User: What surface does this minibinder cover on its target, an archaeal TrmB N-terminal domain-containing transcription regulator?

Target: MRGFPMDIKVLEDAGLTNTEARIYTMLLRSGSAMAGKISRDTGIHRRSVYDAIERLVEKGLVSYIKTNNRNYFQAEDPKRFIELLKEKEEGIKAVLPELEGLKKMAPETKETTFYRGKLAIRSIFDDQINEGGEILVLGGSENVNEIMGYYFIHYDKERKKKRINVKIIFRESAKKGDYVKNIPLADIRYIPDKNSSPLAINIYGNKVAIILWTNEPIGILIKEKAIADGYTKYFDMVWESAKR

Starting binder: DLADDVEPLFNDATAVWVRAFDRLSADPGSEALQRLIVRTAIPVMDLFPLNQYLVIVDSRIDRANGGGDDDRRR

Predicted starting complex, target first:
């Protein structure tokens, strides 16, 4: 069975099953086809072909031509995907106030969120911007810019817009880096160089994030006031002893 | 150095936490692994600030005794 994971994944993300995506792309290449040809060319069992075609027709992505008592199937213009996404967007917009209302009425829960990878870790920093309060960073690392690239340009810009201050404890070796000099709204202190670690703790609002800064960063975000208050005291202990 | 006494514990705790996180990647819906990651994070969260603070304390003790800058470690 042949697949086009990278090409097909975009269609799957837009709402197609793997089988649907494979049939649709086959029909784009071949023009119209009967179910038998679709089954042979895709390797998909004929029953599954009919099931997928029915769903594709419901989505407006496939149509059929009835000729000489035979059904031929053909793909609709790929631009139809754009129209489908717009229709889905408008549907969500119509119910969005109700969905937000349900979220506000939900009981407050303790919640831990797990992150792996550069894109996922962005969510922690986006959340810091949404919180809007001061951010405390223990274990600042100059590697963060290399790992996250241009994202921190955006993050710093948004922090400036919202006037979000940060207190950062770095190792003394970071003093010489251009990165440290250019952090906006930052109060920075240093500890002596000893035993480098890619670990950082970020404290903001009622939350604590623990991040291991490698090329595939991992982290957890803990939403718990008692924990955030406790680690703020740990931050303050180091901060009061660290040097400018 | 006091920081040297704590560093191996911190490194071990971090390694355990990373292993738990790696196991979750293979079984992302596991509530047991999620709880393990939170539980193993606690020692990391405690030992990291302690280690950072002890680096400062060790540096101050060395200066008071005339130890100088050669007490630094990589």
């Amino acid at each position: 069975m042949r697949g086009f994971p990278m090409d097909i994944k975009v269609l799957e993300d837009a709402g197609l099953t793997n089988t649907e995506a494979r049939i649709y792309t086959m029909l784009l290449r071949s023009g119209s086809a009967m179910a038998g040809k679709i089954s042979r060319d895709t390797g998909i069992h004929r029953r599954s072909v009919y099931d997928a075609i029915e769903r594709l027709v419901e989505k407006g992505l496939v149509s059929y031509i009835k000729t000489n008592n035979r059904n031929y199937f053909q793909a609709e213009d790929p631009k139809r995907f754009i129209e489908l996404l717009k229709e889905k967007e408008e549907g969500i917009k119509a119910v969005l106030p109700e969905l937000e209302g349900l979220k506000k009425m939900a009981p407050e829960t303790k919640e831990t969120t797990f992150y792996r990878g550069k894109l996922a870790i962005r969510s922690i920093f986006d959340d810091q911007i949404n919180e809007g309060g001061e951010i405390l960073v223990l274990g600042g690392s100059e590697n963060v810019n290399e790992i996250m690239g241009y994202y921190f340009i955006h993050y710093d810009k948004e922090r400036k817009k919202k006037r979000i201050n940060v207190k950062i404890i770095f190792r003394e070796s970071a003093k010489k880096g251009d990165y440290v000099k250019n952090i906006p709204l930052a109060d920075i202190r240093y500890i002596p160089d000893k035993n480098s670690s890619p670990l950082a703790i970020n404290i903001y609002g009622n939350k604590v994030a623990i991040i291991l800064w490698t090329n595939e960063p991992i982290g957890i975000l803990i939403k718990e006031k008692a924990i955030a208050d406790g680690y703020t005291k740990y931050f303050d202990m180091v901060w009061e002893s660290a040097k400018r | 150095d006091l920081a040297d006494d704590v560093e191996p514990l911190f490194n071990d705790a971090t390694a355990v936490w990373v292993r738990a996180f790696d196991r979750l990647s293979a079984d992302p819906g596991s509530e047991a692994l999620q709880r393990l990651i939170v539980r193993t994070a606690i020692p990391v969260m405690d030992l990291f600030p302690l280690n950072q603070y002890l680096v400062i304390v060790d540096s101050r003790i060395d200066r008071a005794n005339g130890g100088g800058d050669d007490d630094r470690r990589r």

Advisor: Its two helices lie across a largely hydrophobic set of target strands, reaching a neighboring helix and several polar loops. All structures and outcomes here come from computation, with nothing measured in an experiment.

User: Binder R63, in helix 2, sits near the like charge of target K243. What does R63H do?

Advisor: The mutant ranks far lower, so the starting sequence remains the working design. Histidine might be expected to ease the repulsion, but the mutant cannot be placed reliably on the target, and the contacts do not explain the drop.

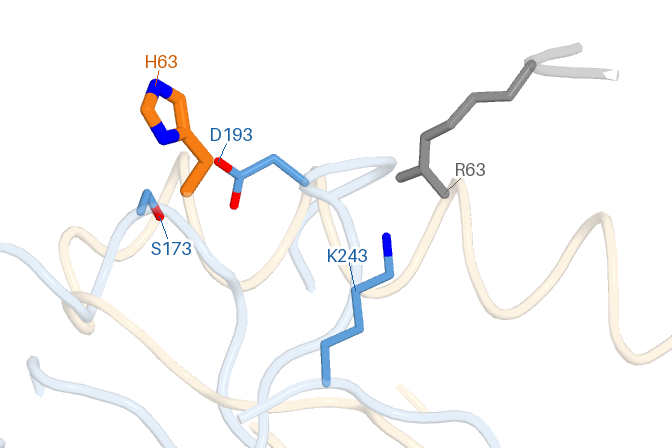
R63H overlaid on the earlier pose near target S173, D193 and K243, with the old side chain gray, the new one orange and target residues blue. The close-ups each come from a single predicted structure, whose polar contacts are dashed; only those that persist from model to model count as bonds in the text.

User: Q34, also in binder helix 2, rests against target F114. How does Q34M fare?

Advisor: It ranks lower and is dropped. Its binding position is uncertain. Methionine often suits an aromatic neighbor, but this site may prefer glutamine's polar tip.

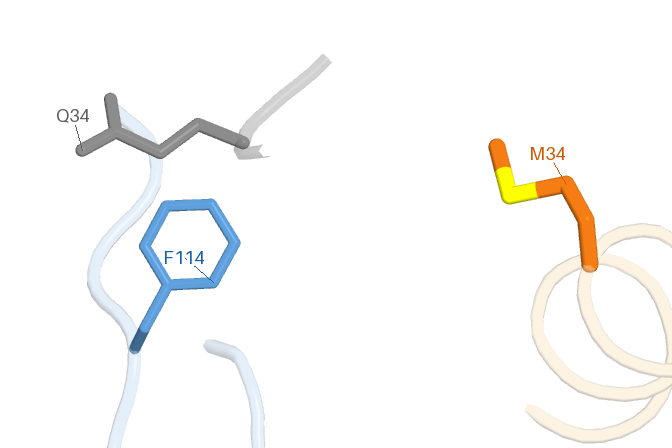
Q34M superimposed on the earlier pose beside target F114.

User: What about E7F, where the glutamate in binder helix 1 touches target loop residue N195?

Advisor: That ranks far higher and becomes the working design. F7 still meets N195, perhaps offering the loop a broader surface with no charge to bury. Elsewhere, the backbone of binder F21 gains a hydrogen bond to target R116, while binder M45 and P49 lose touch with target V208 and I201, respectively.

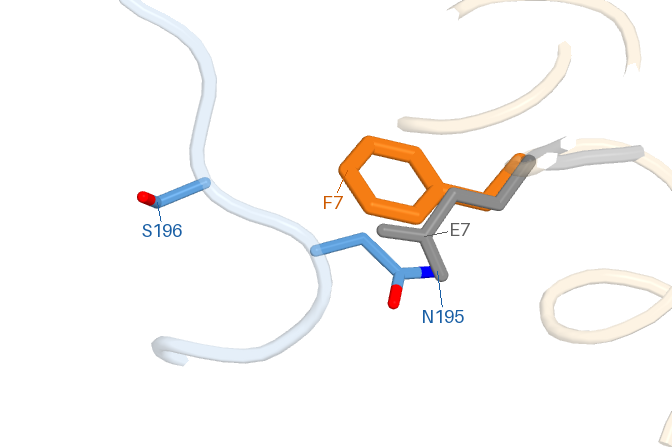
E7F beside target N195 and S196.

User: Binder V18, in helix 1, only grazes target L212 and I218. What happens with V18L?

Advisor: The ranking falls far lower, and valine stays. No dependable complex emerges. The longer leucine may crowd its surroundings, though such light original contacts offer little explanation.

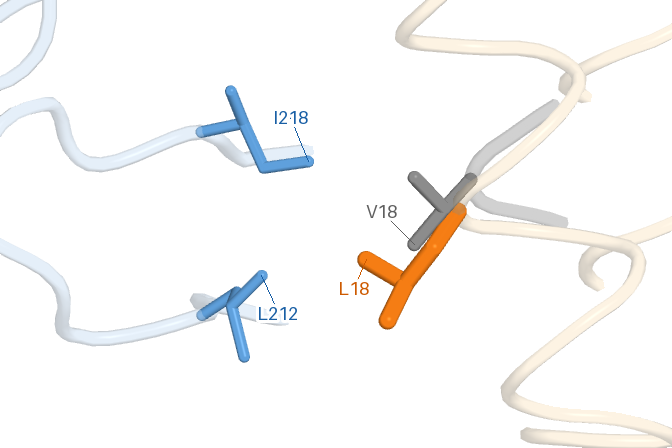
V18L near target L212 and I218.

User: M45 reaches from binder helix 2 to target I210, I222 and Y231. And M45I?

Advisor: This mutant ranks far lower, so methionine is retained. Its placement is unresolved, but isoleucine, shorter and branched near the backbone, plausibly lacks the flexible reach to span the target's strands and helix.

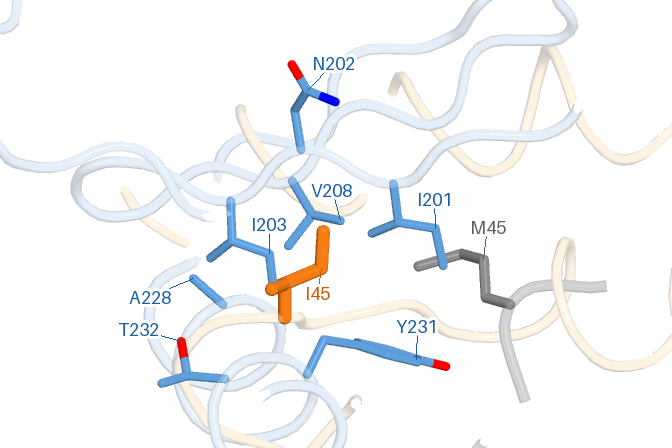
M45I overlaid on the earlier pose among target I201, V208 and Y231.

User: Binder P49 lies within helix 2, against target L138 and Y234. How does P49V compare?

Advisor: It ranks higher and joins E7F in the working design. V49 keeps both partners and adds target Y231, while binder N51 gains a hydrogen bond to the backbone of target N195. Some other contacts go, including the backbone bond from binder F21. Valine probably helps by fitting this hydrophobic patch and restoring the backbone NH that a helix uses.

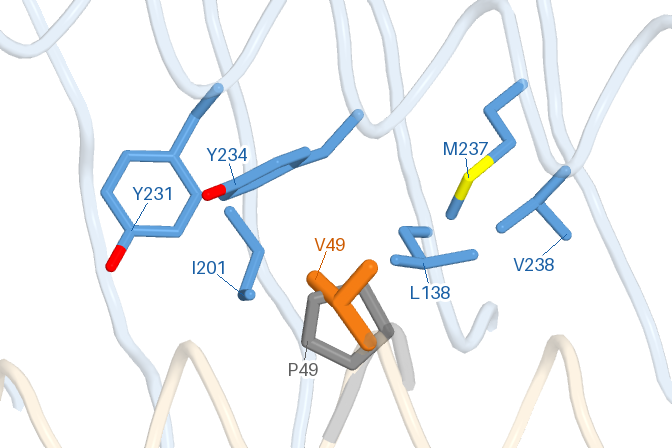
P49V facing target L138, Y231 and Y234.

User: Farther along helix 2, binder V55 touches target P192 and K194. With V49 against target L138, Y231 and Y234, what does V49W+V55W give?

Advisor: A far lower rank, so both valines remain. W49 additionally reaches target I201, F235 and V238, but W55 loses P192, and binder N51 loses its hydrogen bonds to target N195. The bulky rings may shift the helix despite the extra contacts. Neither mutation can be blamed individually.

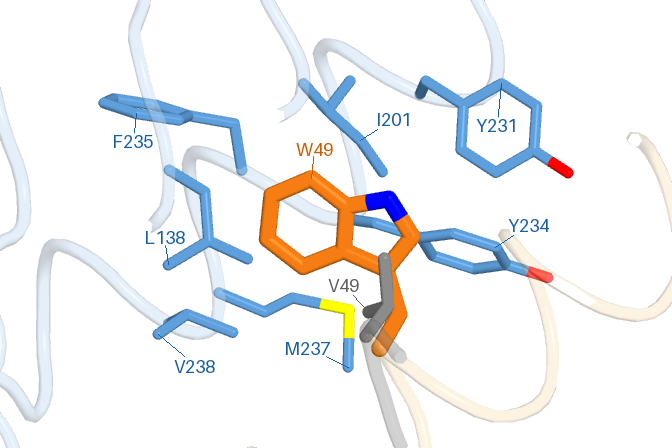
V49W among target L138, I201, Y231, Y234, F235 and V238.

User: Binder V44, in helix 2, contacts target L199 and I210. What about V44S?

Advisor: The rank is about level, and the working design keeps valine. Serine only brushes L199, and binder N51 loses its bonds to target N195, while the backbone of binder I42 gains one to target Y231. These changes may offset each other, or valine's contacts may contribute little.

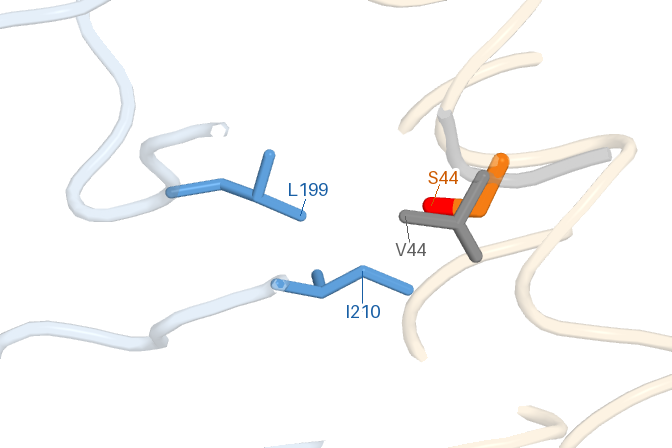
V44S beside target L199 and I210.

User: Binder S25 in helix 1 hydrogen-bonds to target R116, and F48 in helix 2 covers target L138, G139, L199 and I201. How does S25E+F48L do?

Advisor: It roughly ties with the working design and is not adopted. E25 forms a salt bridge with R116 but also approaches the target's negative E216. L48 trades G139 for target A200. Gains and costs may cancel, though the pair hides each mutation's own effect.

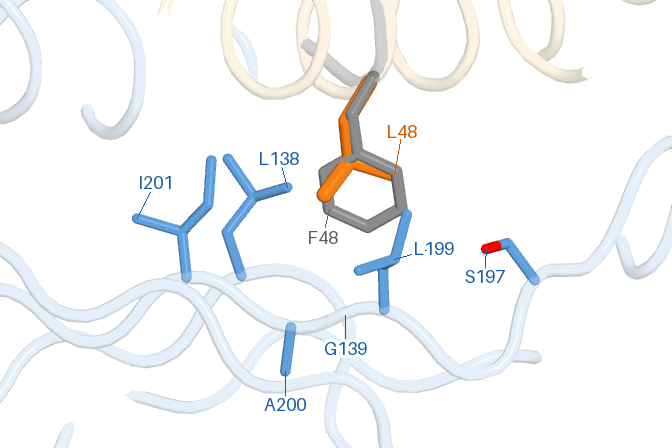
F48L against target L138, G139, L199, A200 and I201.

User: Back at binder V44, next to target L199 and I210, what does V44E do?

Advisor: It ranks far lower and is set aside. The prediction settles on no trustworthy arrangement. Since serine is tolerated, the likely trouble is putting a longer, charged side chain against hydrophobic strands, where it must shed water.

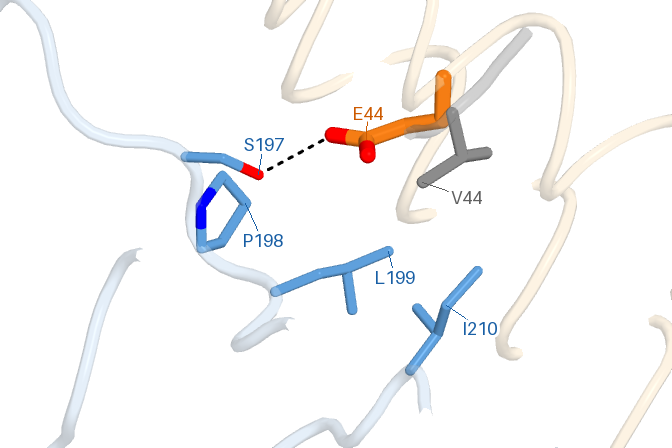
V44E near target S197, P198, L199 and I210.

User: F10, in binder helix 1, leans on target S197 and L199. What follows from F10S?

Advisor: The mutant comes out far lower and is not kept. Serine makes no lasting contact with the target, and the bonds from binder N51 to target N195 disappear. A small polar residue probably leaves L199 poorly covered.

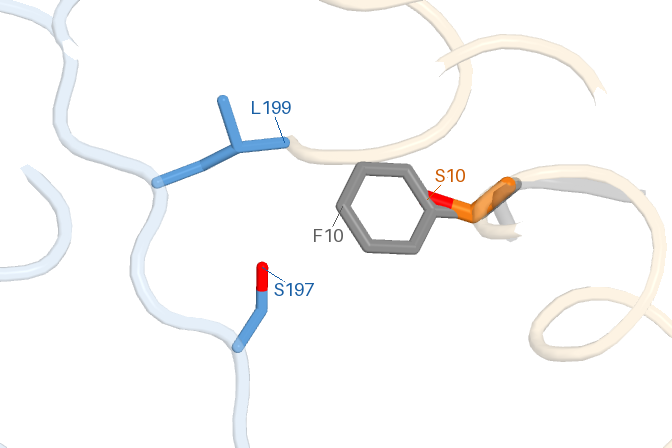
F10S beside target S197 and L199.

User: Binder D22, in helix 1, forms a salt bridge with target R116. And D22Q?

Advisor: The ranking is essentially unchanged, and aspartate stays. Glutamine makes only glancing contact with R116, which suggests that the salt bridge adds little, as is common for charge pairs exposed to water.

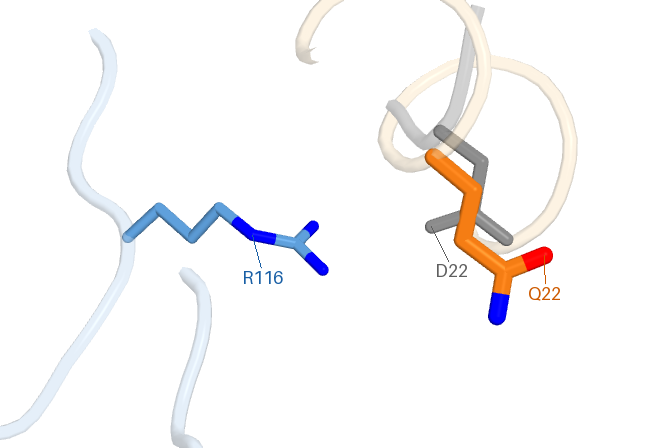
D22Q next to target R116.

User: In binder helix 2, V55 meets target P192 and K194, while R60 lies against target S241 and hydrogen-bonds to its backbone. What about V55Q+R60H?

Advisor: Together they rank lower, leaving the working design as it is. Q55 hydrogen-bonds to the backbone of target K194 and N195 but leaves P192, and H60 scarcely reaches target S241 and K243. Binder N51 also loses its bonds to N195. The new bonds apparently fail to repay the losses, although either mutation could be responsible.

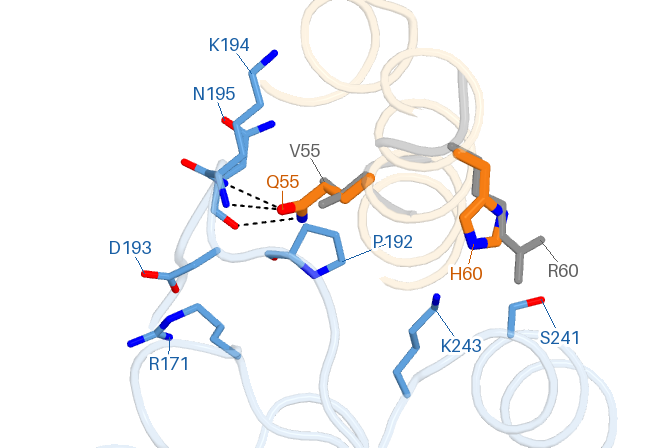
V55Q+R60H with target P192, K194, N195, S241 and K243.

User: Binder D46, in helix 2, hydrogen-bonds to target Y231, and F48 sits over target L138, G139, L199 and I201. Where does D46I+F48L land?

Advisor: Lower in the ranking, so neither mutation carries forward. I46 gives up the hydrogen bond and only skims Y231, while L48 again exchanges G139 for target A200. Because F48L also appears in a neutral pair, suspicion falls on D46I, but S25E could be masking a cost of leucine there.

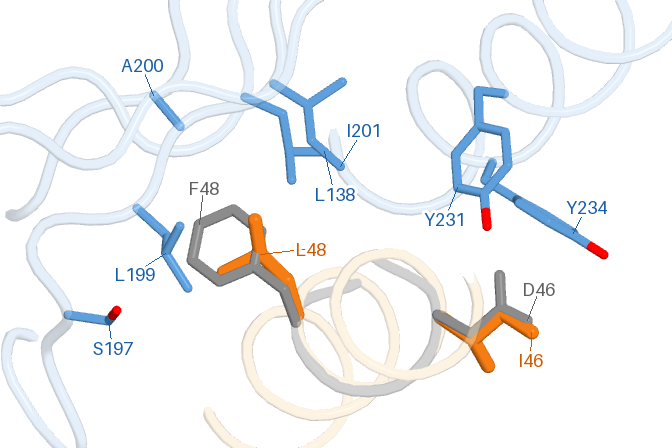
D46I+F48L near target L138, L199, A200, I201 and Y231.

User: D1, in the binder's opening loop, forms a salt bridge with target K194, and F10 contacts target S197 and L199. What does D1S+F10L do?

Advisor: This pair ranks higher, and both mutations enter the working design. S1 hydrogen-bonds to K194, while L10 lightly touches S197 and L199. Binder F7 gains target S196, and binder F48 gains target S197 and A200, though binder N51 loses a bond to target N195. Unlike serine at position 10, leucine may preserve hydrophobic cover while letting its neighbors settle, but the credit cannot be divided between the mutations.

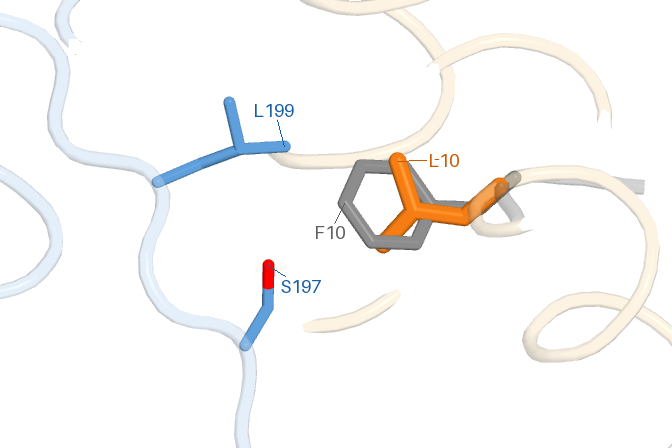
F10L beside target S197 and L199.

User: Binder I37, in helix 2, sits against target F114. How does I37V compare?

Advisor: It ranks higher and is carried forward. V37 still touches F114, binder L10 settles onto target L199, and binder F21 and S25 nestle against target R116. The bond from binder S1 to target K194 is lost, as is the contact between binder V44 and target I210. Trimming the side chain may let the helices seat more comfortably.

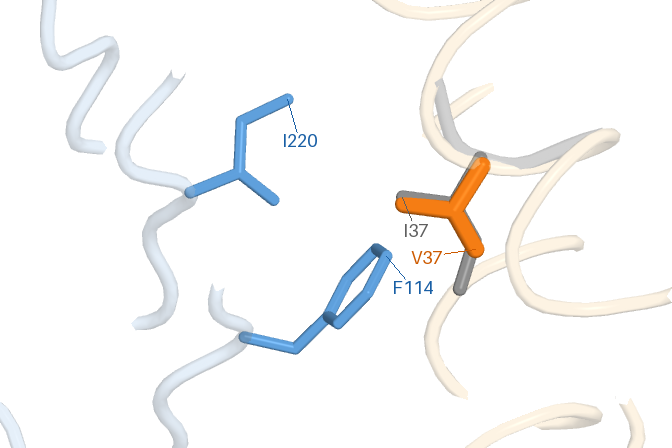
I37V near target F114 and I220.

User: Which design is best overall?

Advisor: The one carrying D1S+E7F+F10L+I37V+P49V. It ranks far higher than the start, and its interface is predicted with confidence.

Its sequence: SLADDVFPLLNDATAVWVRAFDRLSADPGSEALQRLVVRTAIPVMDLFVLNQYLVIVDSRIDRANGGGDDDRRR

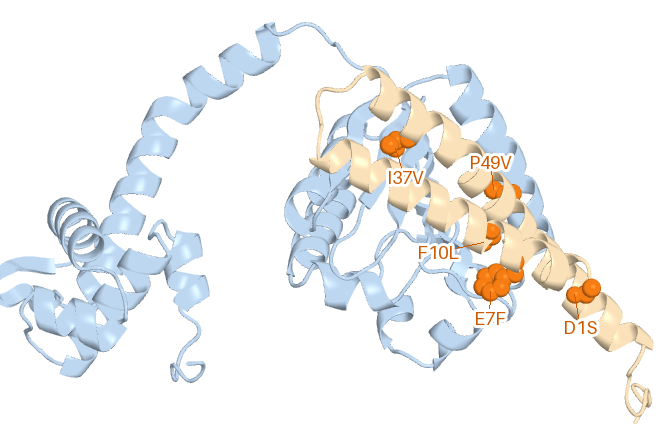
The whole final complex, with the target pale blue, the binder pale orange and side chains that differ from the start as orange spheres.

User: What does this target want from a binder?

Advisor: The predictions favor a hydrophobic face of carefully sized side chains. Binder W17, F21, L24, V37 and V38 cover the strands around target F114 and I218, while binder M45, F48 and V49 cover the region around target L138, I201 and Y231. Among the positions varied, the preferences are an aromatic ring at 7, a hydrophobic residue such as leucine at 10, flexible methionine at 45 and compact valines at 37 and 49.

Around that face, the predictions favor keeping binder V18, Q34 and R63, for unclear reasons. Paired mutations give weaker support to V55 and to the hydrogen bonds of D46 and R60. The D22 salt bridge appears dispensable, and position 44 accepts valine or serine.

The modelled results argue against glutamate at 44, serine at 10, isoleucine at 45, proline at 49 and tryptophans at 49 and 55 together. On this surface, close fit appears to matter more than added bulk.